User: The target is a DUF2508 family protein from Oceanobacillus, possibly just one domain of it. Where does this 79-residue minibinder sit on it?

Target sequence: MAKKLKKKDMDQELLNALYQVEGEWRQLQDFVRKSIDPSRNGMKEELLARSKYLMLLKEARIRKVKATRF

Starting binder: SNPGFNPLAELRRLLSPEDYAAAQAGIAKLEDPKASKEERRDAIDTIKEVKSKLNDKLVAQPSWSISQKVGVVEALLAN

Advisor: It covers a mostly helical site, where the target's nonpolar Leu47, Leu48, Met55 and Ile62 lie among its charged Lys44, Lys52, Lys58 and Glu59. All structures and binding effects here are computed, not measured. Each candidate makes substitutions in the template, meaning the best binder so far.

User: Does P33D/V59S reduce the binder's affinity for the target?

Advisor: Yes, predicted affinity decreases. In the template, the binder's loop residue Pro33 makes a backbone hydrogen bond to target Arg40, and its Val59, in helix 3, rests against target Lys58, Glu59 and Ile62. The candidate has no reliable pose. Serine offers less nonpolar surface and aspartate may loosen the loop, so either could be responsible.

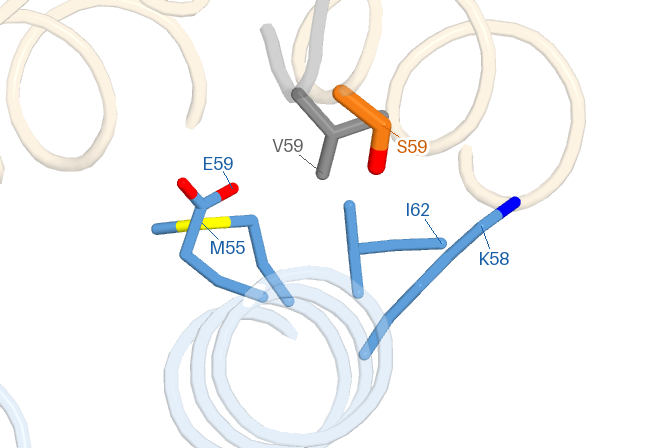
V59S near target Met55, Lys58, Glu59 and Ile62, with the old side chain gray, the new one orange and target residues blue. Dashes in these pictures mark polar contacts in a single prediction; only those that persist from model to model count as bonds in the text.

User: Does W64T/V70D bring about stronger binding than the template's?

Advisor: No, modelled binding weakens sharply. The binder's loop residue Trp64 has no consistent target contact, while its Val70, in helix 4, leans on target Lys52. The new contacts are uncertain, but burying aspartate's charge may be costly even beside a lysine.

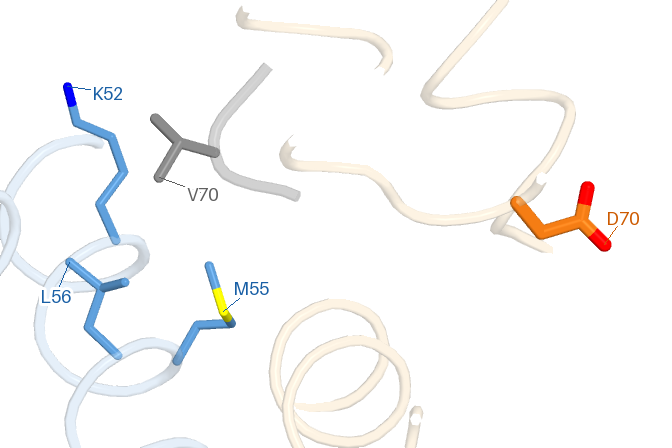
V70D, overlaid on the template's pose, with target Lys52, Met55 and Leu56.

User: Can the N55Q/E74Q candidate out-bind the template?

Advisor: No, it is predicted to fall short. Binder Asn55 lies against target Met55, and binder Glu74 touches target Leu48 and forms a salt bridge with Lys52. Neutral glutamine cannot keep that charge pair, a plausible cost, though the substitutions come together and no dependable pose emerges.

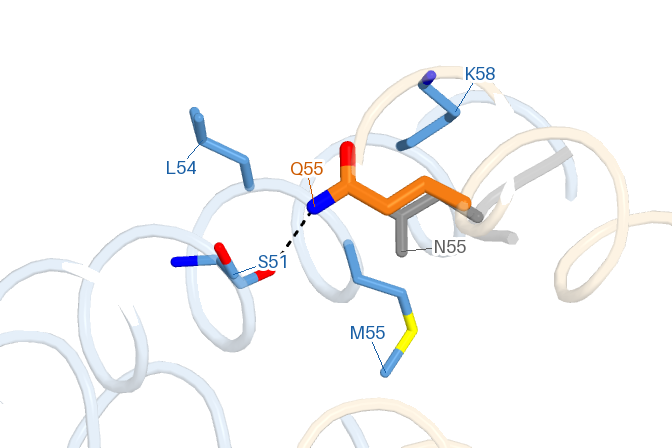
N55Q beside target Ser51, Leu54, Met55 and Lys58.

User: For V59K, which way does binding move, if at all?

Advisor: Downward: computed binding deteriorates greatly. This lone substitution removes the valine that meets target Lys58, Glu59 and Ile62, and the binder can no longer be placed with confidence. The spot probably suits a compact nonpolar group better than a long, charged one.

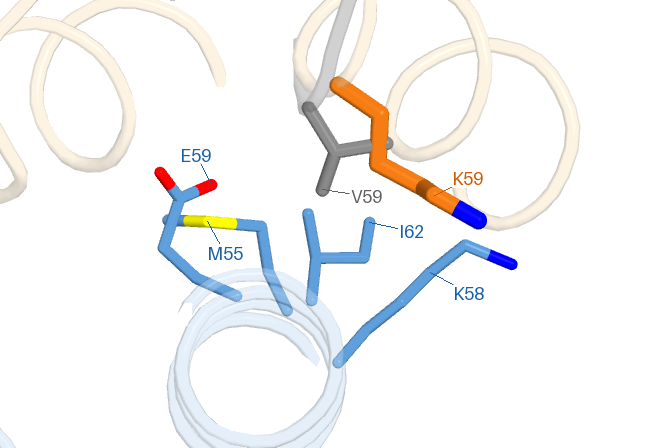
V59K, overlaid on the template's pose, with target Met55, Lys58, Glu59 and Ile62.

User: Is binding gained or reduced with L30Q/E74W?

Advisor: Reduced, and heavily, in the prediction. Binder Leu30, in helix 2, only grazes target Arg40 and Leu47, while binder Glu74 pairs with target Lys52. Tryptophan trades that charge for bulk, and glutamine might disturb the binder's own packing. Without a trustworthy pose, both remain inferences.

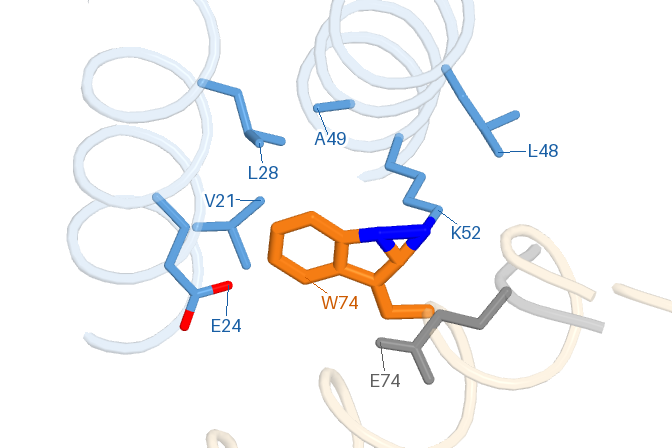
E74W among target Val21, Glu24, Leu28, Leu48, Ala49 and Lys52.

User: If we swap in K48L/N55P, does the binder hold onto the target any differently?

Advisor: Yes, its predicted hold weakens. Binder Lys48 touches target Leu47 but sits near the like-charged Arg50, and binder Asn55 meets target Met55. Leucine should relieve the repulsion, but proline lacks the backbone hydrogen that a helix uses and may distort helix 3. The resulting arrangement is unclear.

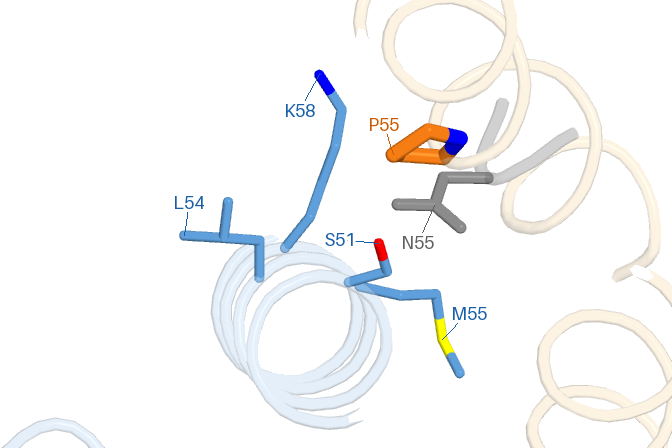
N55P beside target Ser51, Leu54, Met55 and Lys58.

User: Does V59H/V73R lower affinity for the target?

Advisor: Yes, predicted affinity drops steeply. Binder Val59 fits against target Lys58, Glu59 and Ile62, and binder Val73 against target Ser51 and Lys52. No convincing pose is found with these larger, more polar replacements. Both may crowd the interface, and arginine could also repel target Lys52.

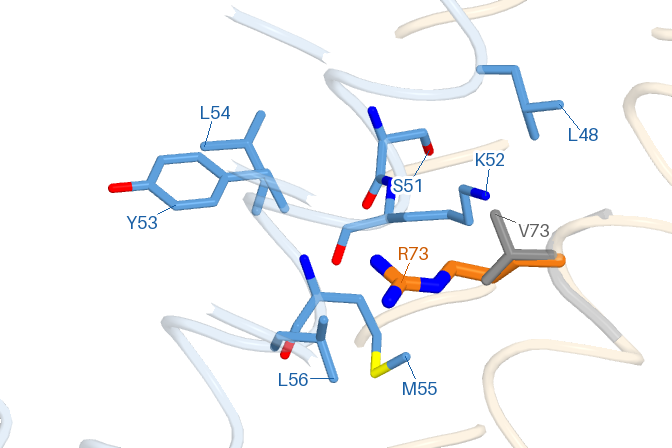
V73R, overlaid on the template's pose, with target Leu48, Ser51, Lys52 and Met55.

User: Does S65N/S67D give stronger binding than the template?

Advisor: No, binding is expected to weaken. The binder's loop residue Ser65 has no stable target contact, and its Ser67 just brushes target Glu13. Aspartate might repel that glutamate, but the new pose is uncertain and these sparse contacts explain little.

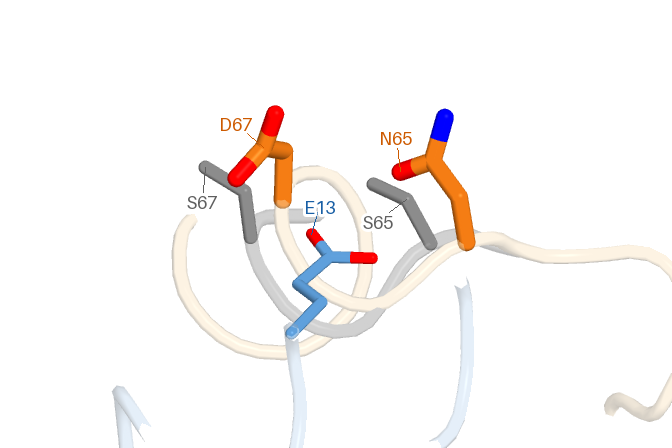
S65N/S67D, overlaid on the template's pose, with target Glu13.

User: Can V70L out-bind the template?

Advisor: Yes, the prediction is that it can. Where binder Val70 meets only target Lys52, leucine also reaches Met55 and Leu56. Its extra carbon probably fills nonpolar space that valine leaves open, which also fits the poor showing of the candidate with aspartate here. V70L joins the template.

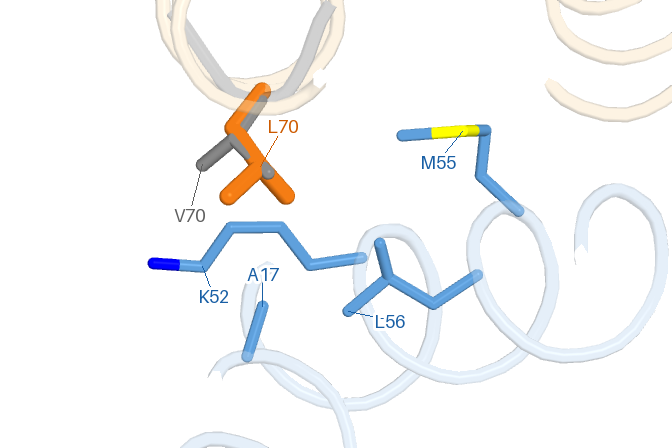
V70L with target Ala17, Lys52, Met55 and Leu56.

User: For D56N, what is the direction of any change in binding?

Advisor: There is no clear change in computed binding. The salt bridge from binder Asp56 to target Lys58 becomes a hydrogen bond from asparagine, suggesting that a neutral polar partner serves about as well. The template keeps Asp56.

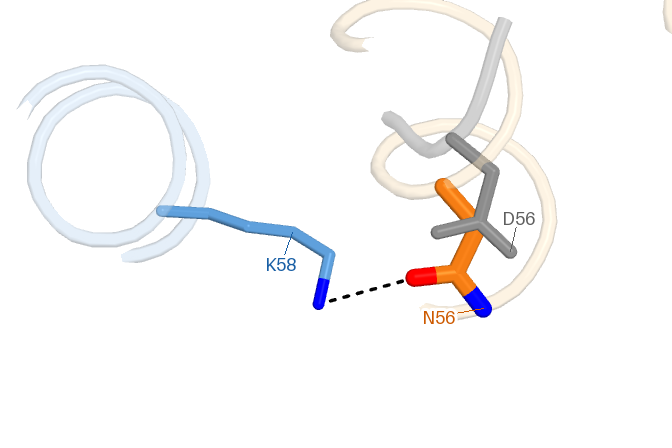
D56N next to target Lys58.

User: Is binding gained or reduced with N55V/L77F?

Advisor: Gained, by a large predicted margin. Binder Val55 keeps asparagine's contact with target Met55 and adds Lys58. In helix 4, binder Leu77 touches target Leu48 and makes a backbone hydrogen bond to Lys44; phenylalanine retains both and also lies against target Lys44, Leu47 and Ser51. Broader nonpolar packing likely helps, though the credit cannot be divided. Both substitutions enter the template.

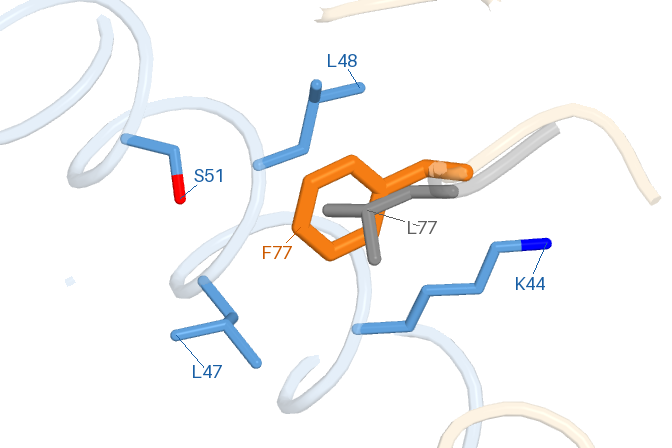
L77F with target Lys44, Leu47, Leu48 and Ser51.

User: With I44M/L70F swapped in, does the binder hold on any differently?

Advisor: Yes, it loses some hold in the model. Binder Ile44 hardly reaches target Met43, whereas methionine meets both Met43 and Leu47. Binder Phe70 adds target Val21 to leucine's contacts. Elsewhere, binder Leu58 and Glu74 gain packing, but its Ile27, Ile66 and Val73 lose contact with target Lys44, Glu59 and Ser51, respectively. The added bulk may shift how the helices sit.

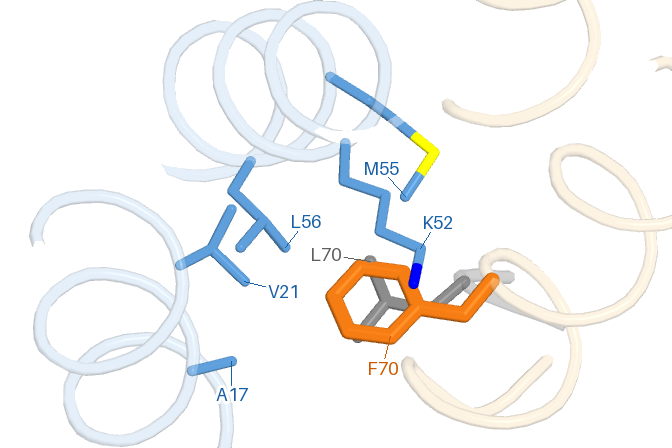
L70F with target Ala17, Val21, Lys52, Met55 and Leu56.

User: Does I44F/F77M reduce the binder's affinity?

Advisor: Yes, computed affinity declines. Binder Phe44 settles against target Met43 and Leu47, binder Arg40 gains a salt bridge to target Asp37, and binder Leu58 meets target Met55. Binder Met77 keeps phenylalanine's contacts except target Ser51. A flexible chain may pack less well than the ring, but the contacts alone do not explain the decline.

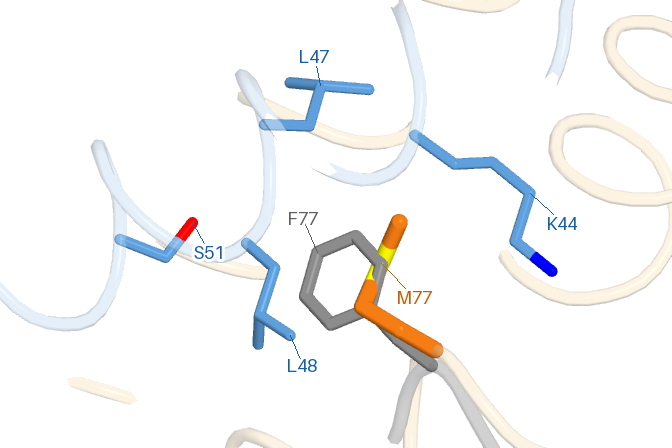
F77M with target Lys44, Leu47, Leu48 and Ser51.

User: Does L30S/V59Y bring about stronger binding than the template's?

Advisor: No, predicted binding is far weaker. Binder Leu30 skims target Arg40, Met43 and Leu47, while binder Val59 nestles against target Lys58, Glu59 and Ile62. Tyrosine may be too large there, and serine may leave a gap at helix 2, though there is no reliable pose to check.

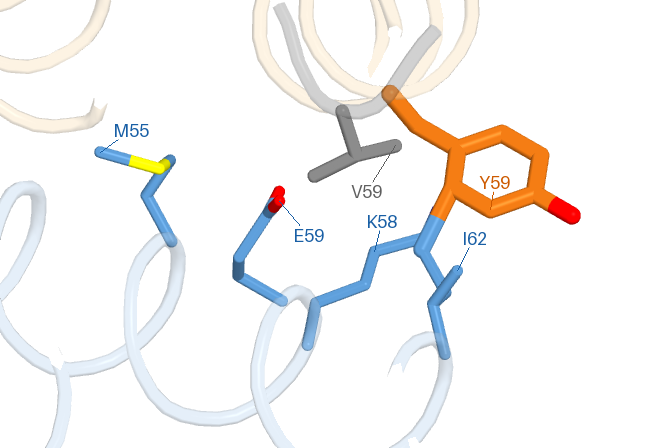
V59Y near target Met55, Lys58, Glu59 and Ile62.

User: Can the K51L/V59Q candidate out-bind the template?

Advisor: No, its modelled binding falls short. At binder position 51, in helix 3, leucine touches target Ser51 just as lysine does. Binder Gln59 keeps target Lys58 and Ile62 but loses Glu59. Elsewhere, binder Ile44 gains target Leu47, and binder Phe77 loses target Ser51. The result fits a preference for valine at position 59 without isolating it.

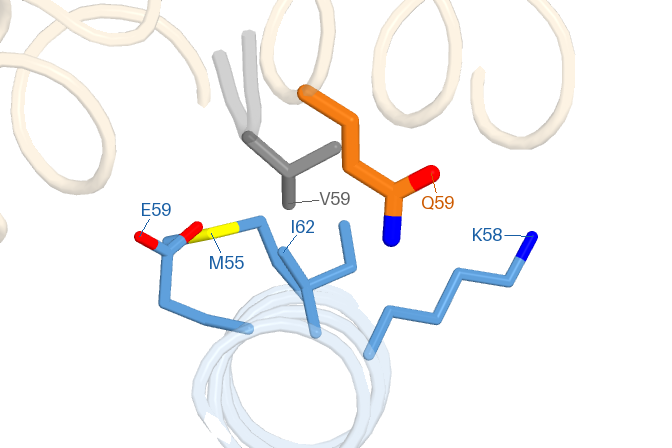
V59Q near target Met55, Lys58, Glu59 and Ile62.

User: For K51S/L58I, which way does any change in binding go?

Advisor: Upward: predicted binding improves. Binder Ser51 forms a hydrogen bond with the target's Ser51, where lysine only rests against it, and binder Ile58 presses on target Met55, which leucine scarcely reaches. Binder Ile44 also gains target Met43 and Leu47, and binder Lys48 gains packing against target Arg50, although binder Phe77 loses target Ser51. The small serine may let helix 3 settle closer, but either substitution could be responsible. Both are carried forward.

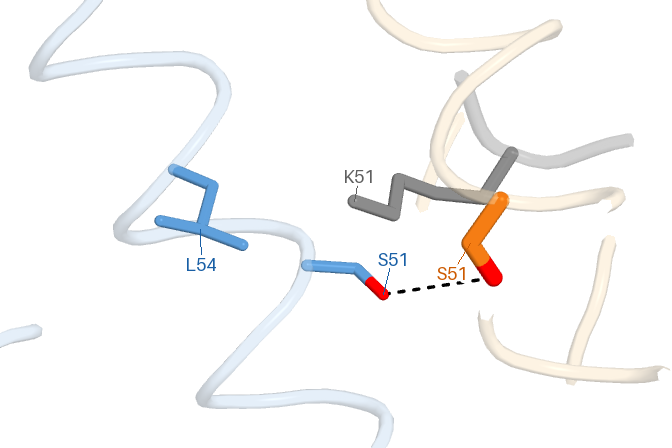
K51S with target Ser51 and Leu54.

User: Which design is best overall?

Advisor: The one carrying K51S/N55V/L58I/V70L/L77F, which has a confidently modelled interface and is predicted to bind far better than the start.

Final binder: SNPGFNPLAELRRLLSPEDYAAAQAGIAKLEDPKASKEERRDAIDTIKEVSSKLVDKIVAQPSWSISQKLGVVEALFAN

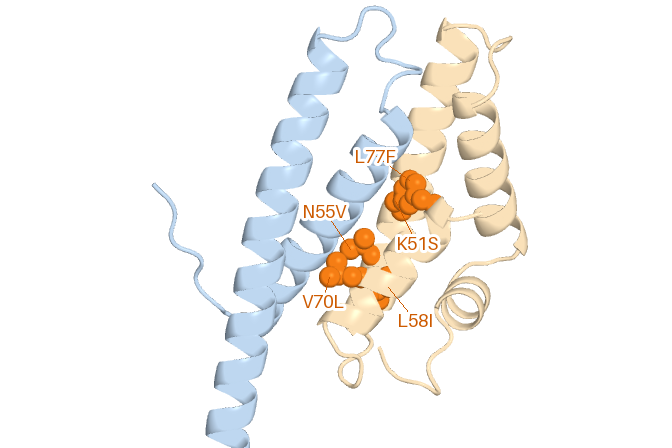
The whole final complex, with the target pale blue, the binder pale orange and side chains that differ from the start as orange spheres.

User: What does this target want from a binder?

Advisor: The predictions favor nonpolar packing from binder helices 3 and 4. The binder's Val55, Ile58, Leu70 and Val73 surround target Met55, its aromatic Phe77 covers target Lys44, Leu47 and Leu48, its compact Val59 meets target Lys58 and Ile62, and its Ile66 reaches target Leu14 and Leu56. Of the retained substitutions, only V70L is assessed alone.

They also favor a design with matched polar partners: binder Ser51 with target Ser51, and salt bridges from binder Glu31, Asp56, Lys69 and Glu74 to target Lys44, Lys58, Glu59 and Lys52, respectively. Asparagine does about as well at binder position 56.

The clearest thing to avoid is lysine at binder position 59, and every other candidate replacing that valine also fares worse. Paired substitutions argue more tentatively against charge at binder positions 70 and 73, a ring at 70, proline within helix 3, and giving up Glu74 or Phe77. Extra contacts alone do not ensure better predicted binding.